Designing an Antibody Fv Against YaaA

The target is the S4 domain-containing protein YaaA from the Terrabacteria group.

Target (residues cited without a prefix): MEKITTEYITLQQFLKFSGIAQTGGEAKIFVKEKEIYVNDEKENRRGRKLYPGDKVKVDGKTFEVL

Starting Fv (heavy chain H: and light chain L:, each numbered sequentially): VH: QVQLQESGPGLVKPSQTLSLTCTVSGYSITSYYVWNWIRQHPGKGLEWIGYINRRGSTKYNPSLKSRVTISRDTSKNQFSLKLSSVTAADTAVYYCARNTLRSWYWGQGTLVTVSS VL: DVVMTQSPLSLPVTLGQPASISCRSSQSFLNGYVAALVEWFQQRPGQSPRLLIYGTSSRASGVPDRFSGSGSGTDFTLKISRVEAEDVGVYYCYQSLQTPFTFGQGTKLEIK

All structures and binding changes here are computed predictions, not measurements.

Were the binder to take on L:p.Gln98Phe, the predicted result would be a loss of binding. In CDR-L3, L:Gln98 only grazes Lys61. A bulky ring may fit poorly there, but the variant cannot be placed confidently on the target, so the cause is uncertain.

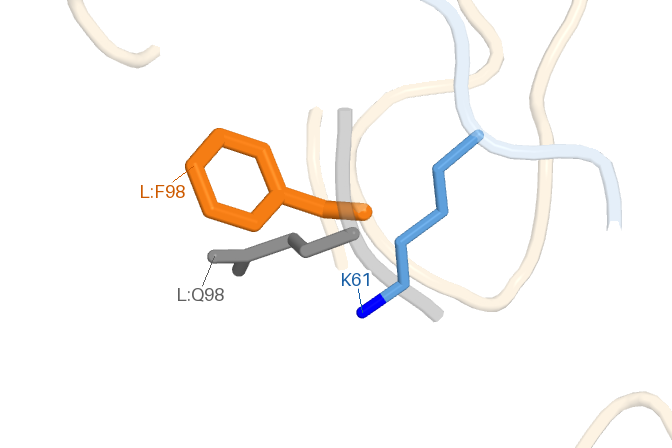
L:p.Gln98Phe near Lys61, with the old side chain gray, the new one orange and target residues blue. Here and below, any dashes link polar atoms that lie close in one sampled model; the text goes by what most predictions agree on, which may be fewer bonds.

If H:p.Tyr51Val/H:p.Arg102Pro/L:p.Gly55Ile is made, binding is predicted to be poorer. Originally, H:Tyr51 rests against Asp59 and hydrogen-bonds to its backbone, H:Arg102 lies against Asp40, and L:Gly55 skims Lys55. Valine cannot form that side-chain bond and proline restricts the backbone, but no reliable complex emerges to show which change matters.

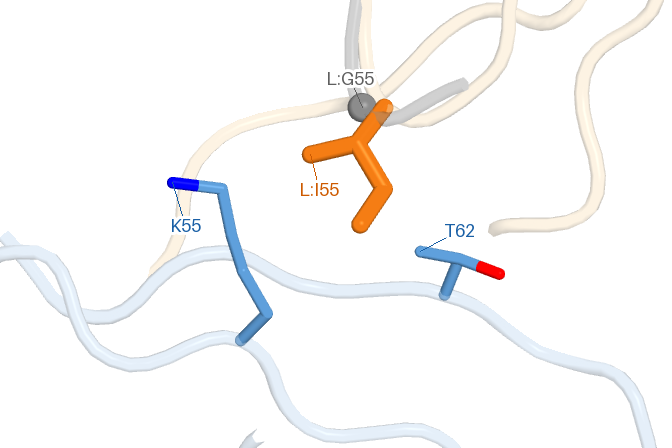
L:p.Gly55Ile with target Lys55 and Thr62.

L:p.Ala35Asp/L:p.Leu37Met pushes predicted binding sharply downward. In the starting CDR-L1, L:Ala35 pairs its backbone with Glu64 and touches Leu66, while L:Leu37 nestles against Lys55, Thr62, Phe63 and Glu64. Aspartate may be repelled by Glu64, although the variant's position is unresolved and methionine could share the blame.

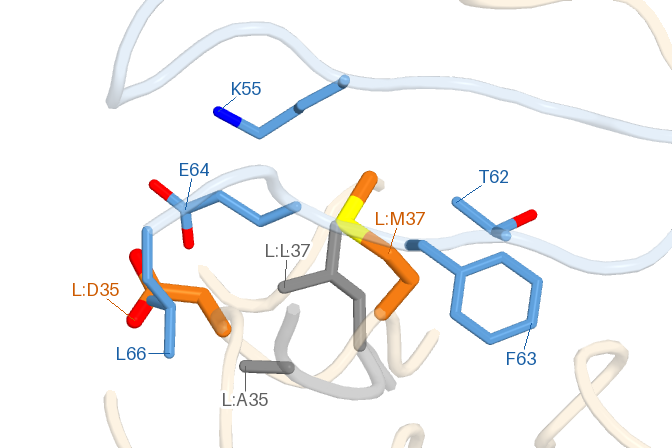
L:p.Leu37Met/L:p.Ala35Asp overlaid on the earlier pose, with Lys55, Thr62, Phe63, Glu64 and Leu66.

In predicted binding, the H:p.Arg102Lys/L:p.Leu97Lys variant is greatly improved. H:Lys102 in CDR-H3 contacts Asp40 more lightly than arginine does. L:Lys97 lies against Phe63 just as leucine does, a role open to its long hydrocarbon stem. Nearby, L:Val34 shifts from Phe63 to Phe17, and L:Ala36 gains contact with Phe63. These modest rearrangements do not clearly explain so large a gain. Both mutations are carried forward.

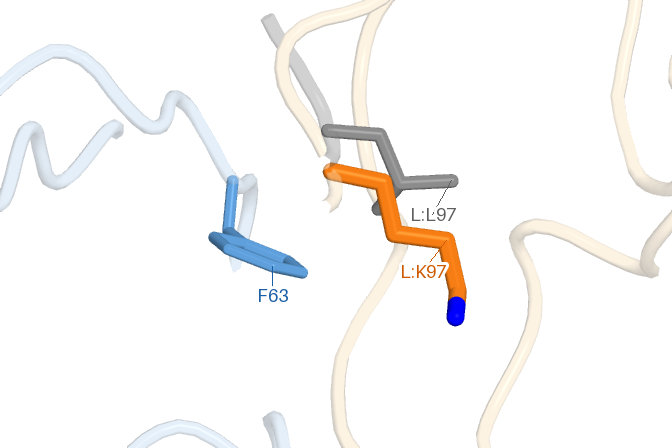
L:p.Leu97Lys beside Phe63.

Introduced into the best design so far, H:p.Tyr51Trp/L:p.Tyr33Met is predicted to be roughly neutral for binding. Either ring at H:51 rests on Asp59. L:Met33 trades Ile9 for Ile4 but retains the contact with Phe17 and the backbone bond to Leu66. The main interactions survive, and the pair is not adopted.

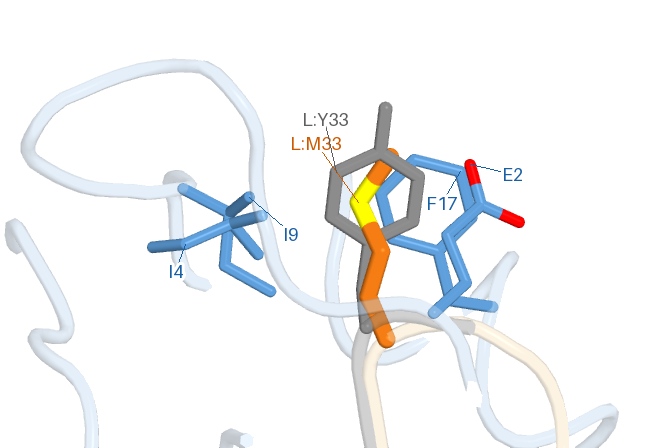
L:p.Tyr33Met with Glu2, Ile4, Ile9 and Phe17.

Were this binder to acquire H:p.Arg54Phe/H:p.Arg55Tyr/L:p.Gly55Glu, the expected result would be a large loss of binding. In CDR-H2, H:Arg54 forms a salt bridge with Glu35, and H:Arg55 brushes Glu33 and Glu35. Aromatic rings remove two positive charges facing this acidic patch, a plausible cost. However, the variant has no dependable pose, and the glutamate in CDR-L2 may also contribute.

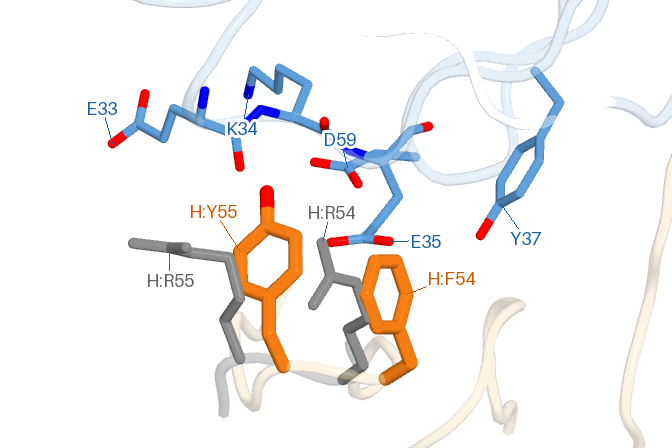
H:p.Arg54Phe/H:p.Arg55Tyr overlaid on the earlier pose, with Glu33, Lys34, Glu35, Tyr37 and Asp59.

If L:p.Leu37Pro is made, modelled binding is much poorer. Proline still touches Thr62 and Phe63, but loses leucine's contacts with Lys55 and Glu64 and its backbone hydrogen bond to Thr62. With a short ring and no amide hydrogen, it appears ill suited to lying along a target strand.

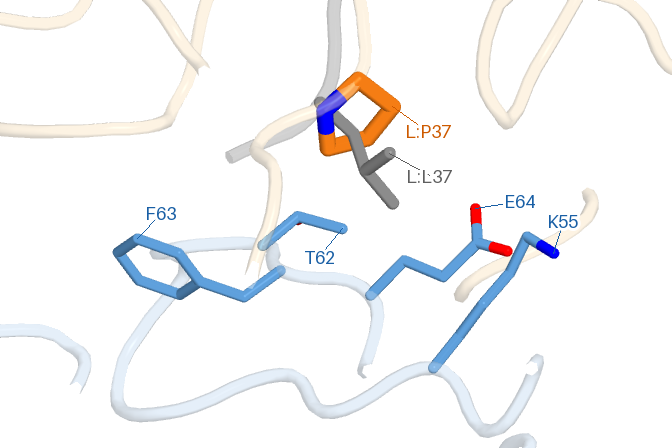
L:p.Leu37Pro with Lys55, Thr62, Phe63 and Glu64.

H:p.Tyr51Trp/H:p.Asn53Arg/H:p.Asn99Asp moves predicted binding upward. Both asparagines make only glancing contacts. In their place, H:Arg53 forms a salt bridge with Asp59, leans on Glu35 and hydrogen-bonds to the Glu33 backbone, despite the like charge of nearby Lys34. H:Asp99 forms a salt bridge with Lys57, and H:Trp51 adds a bond to the Asp59 backbone. Charge complementarity is a likely explanation, although no one mutation can be credited. All three are retained.

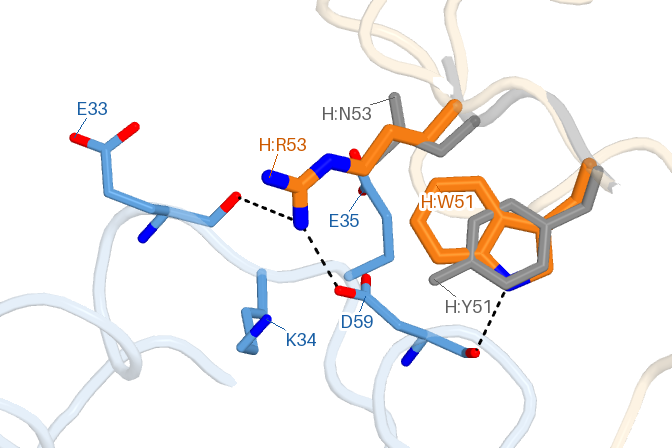
H:p.Asn53Arg/H:p.Tyr51Trp with Glu33, Lys34, Glu35 and Asp59.

In computed binding, the variant with L:p.Tyr33Met alone is essentially unchanged. Methionine gives up Ile9 but again preserves the Phe17 contact and the backbone bond to Leu66, suggesting that an aromatic ring is not required here. Tyrosine stays.

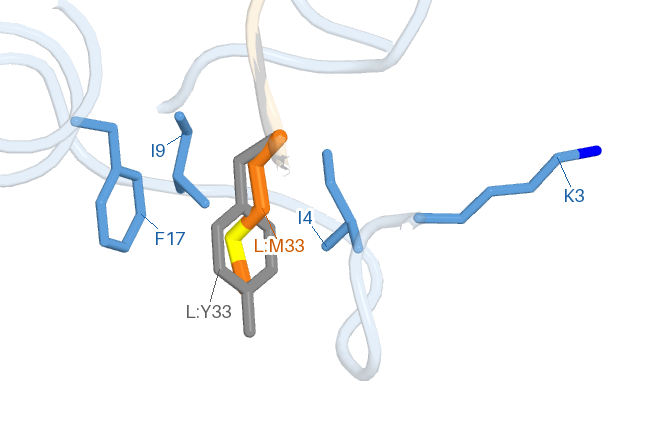
L:p.Tyr33Met with Lys3, Ile4, Ile9 and Phe17.

Introduced into the best design so far, H:p.Leu101Ile/L:p.Val34Asp/L:p.Leu37Met is a major setback for predicted binding. H:Leu101 normally sits against Asn39 and Lys55, with its backbone bonded to Asp40. L:Val34 covers Phe14, Phe17 and Ser18 on a target helix, where burying an aspartate would probably be costly. The strand contact at L:37 also changes, and without a trustworthy pose the effects cannot be separated.

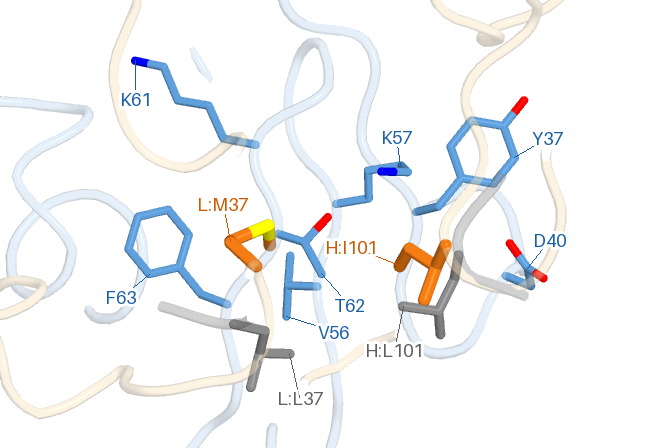
H:p.Leu101Ile/L:p.Leu37Met overlaid on the earlier pose, with Tyr37, Asp40, Val56, Lys57, Lys61, Thr62 and Phe63.

Were the binder to take on H:p.Arg53Tyr/H:p.Asp99Ile, the predicted result would be a steep loss of binding. H:Tyr53 touches Glu35 and bonds to its backbone, but the salt bridge to Asp59 is gone. H:Ile99 scarcely reaches Lys57, and H:Trp51 loses its hydrogen bond. A new bridge from H:Arg55 to Glu35 does not appear to compensate, which supports the value of the two charged residues taken together.

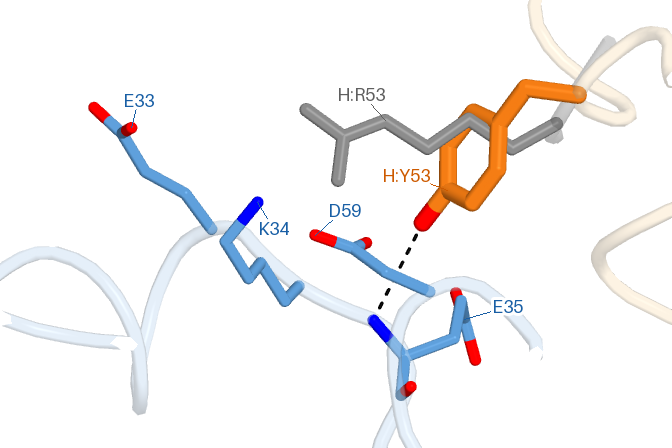
H:p.Arg53Tyr with Glu33, Lys34, Glu35 and Asp59.

If H:p.Tyr32Ala is made, binding is expected to be better. In CDR-H1, the tyrosine presses against Glu35, Tyr37 and Lys42, whereas alanine only brushes the first two. H:Val34 gains contact with Glu35, while H:Arg53 loses its bond to the Glu33 backbone. Removing the ring may let the loop settle more comfortably, though the contacts alone do not establish this. The alanine is carried forward.

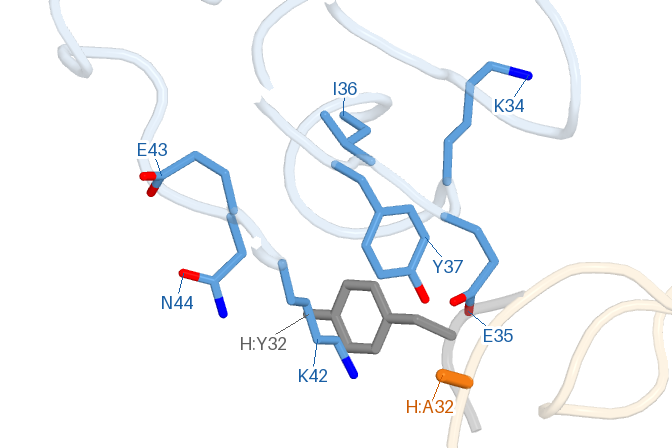
H:p.Tyr32Ala with Lys34, Glu35, Ile36, Tyr37, Lys42, Glu43 and Asn44.

L:p.Gly55Asn/L:p.Phe101Arg pushes modelled binding downward. L:Asn55 remains at the margin, near Lys55 and Thr62. L:Arg101 bonds to the Asp59 backbone but gives up phenylalanine's packing against Gly60 and Lys61. H:Tyr33 and H:Trp51 also lose hydrogen bonds, to Tyr37 and Asp59 respectively. These losses may outweigh the gains, which include a salt bridge from H:Arg53 to Glu33.

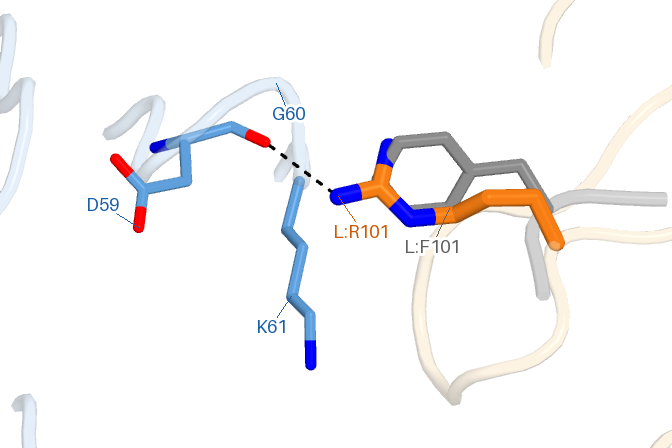
L:p.Phe101Arg with Asp59, Gly60 and Lys61.

In predicted binding, the H:p.Ser31Pro/H:p.Tyr33Trp/L:p.Leu37Phe variant is impaired. H:Pro31 loses serine's faint contact with Lys42. H:Trp33 holds on to Tyr37 but drops the backbone bond to Glu35. L:Phe37 touches the same four residues as leucine, yet its backbone no longer bonds to Thr62, which pairs with L:Ser96 instead. The larger rings may disturb backbone alignment, though neither is tested alone.

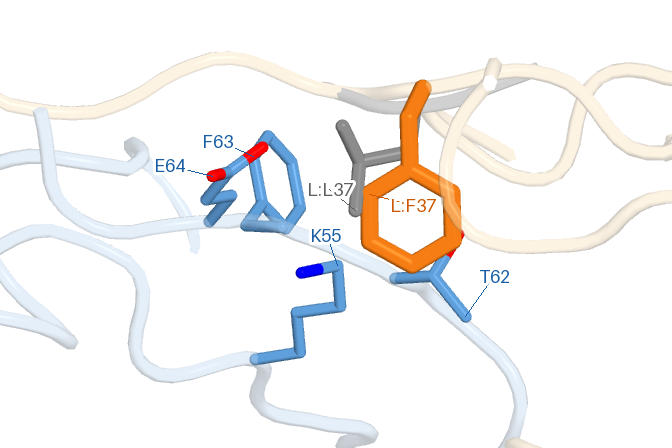
L:p.Leu37Phe with Lys55, Thr62, Phe63 and Glu64.

Introduced into the best design so far, H:p.Arg53Tyr/L:p.Tyr33Glu/L:p.Ser96Asp is a severe setback for expected binding. It removes the arginine that pairs with Asp59, puts a charge where tyrosine meets Phe17, and replaces a serine that bonds to the Gly60 and Thr62 backbones. Any of these could hurt, and the variant's placement is too uncertain to tell.

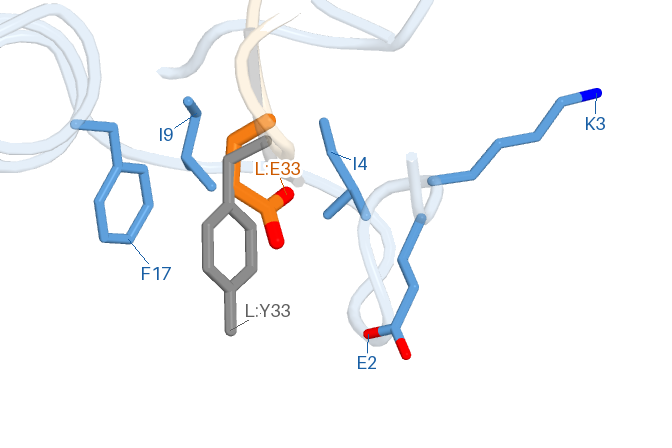
L:p.Tyr33Glu with Glu2, Lys3, Ile4, Ile9 and Phe17.

Were the binder to take on L:p.Leu30Val, the predicted result would be little change in binding. This CDR-L1 leucine only skims Leu66, and the shorter valine makes no consistent contact, so the position seems peripheral. Leucine stays.

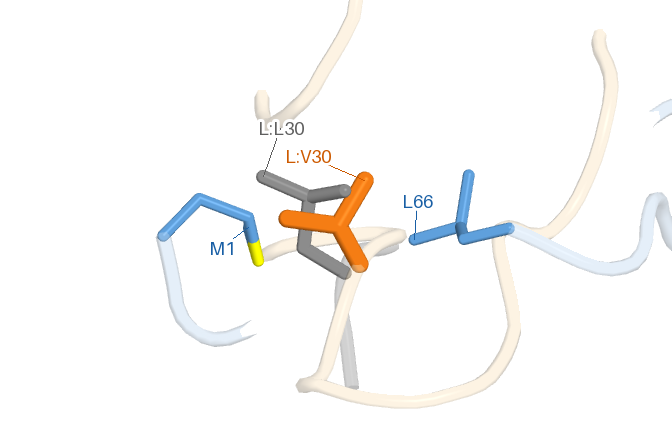
L:p.Leu30Val with Met1 and Leu66.

The best design overall carries H:p.Tyr32Ala/H:p.Tyr51Trp/H:p.Asn53Arg/H:p.Asn99Asp/H:p.Arg102Lys/L:p.Leu97Lys. It has a confidently modelled interface and is predicted to bind far better than the starting Fv.

Final sequence: VH: QVQLQESGPGLVKPSQTLSLTCTVSGYSITSAYVWNWIRQHPGKGLEWIGWIRRRGSTKYNPSLKSRVTISRDTSKNQFSLKLSSVTAADTAVYYCARDTLKSWYWGQGTLVTVSS VL: DVVMTQSPLSLPVTLGQPASISCRSSQSFLNGYVAALVEWFQQRPGQSPRLLIYGTSSRASGVPDRFSGSGSGTDFTLKISRVEAEDVGVYYCYQSKQTPFTFGQGTKLEIK

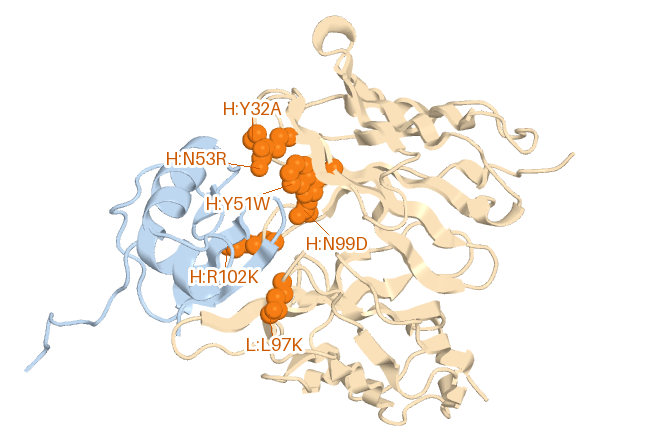
The final complex, with the target pale blue, the binder pale orange and side chains that differ from the start as orange spheres.

Against YaaA, the predictions favor a heavy chain that complements the target's charges: arginines at H:53 and H:54 for Asp59 and Glu35, and aspartate at H:99 for Lys57. They also favor an aromatic ring at H:51 and a small residue at H:32, with H:Tyr33 and H:Leu101 supplying backbone bonds. Lysines at H:102 and L:97 are favored as a pair.

In the light chain, the predictions favor close packing and backbone pairing. L:Val34 and either tyrosine or methionine at L:33 cover Phe17, while L:Ala35, L:Leu37 and L:Ser96 follow the target from Gly60 to Leu66, and L:Phe101 rests on Gly60 and Lys61. Proline at L:37 and phenylalanine at L:98 are each disfavored. On the less direct evidence of combined mutations, it also seems best to avoid acidic residues at L:33 to L:35 and L:96, replacements for L:Gly55 or L:Leu37, and loss of the heavy chain's salt bridges.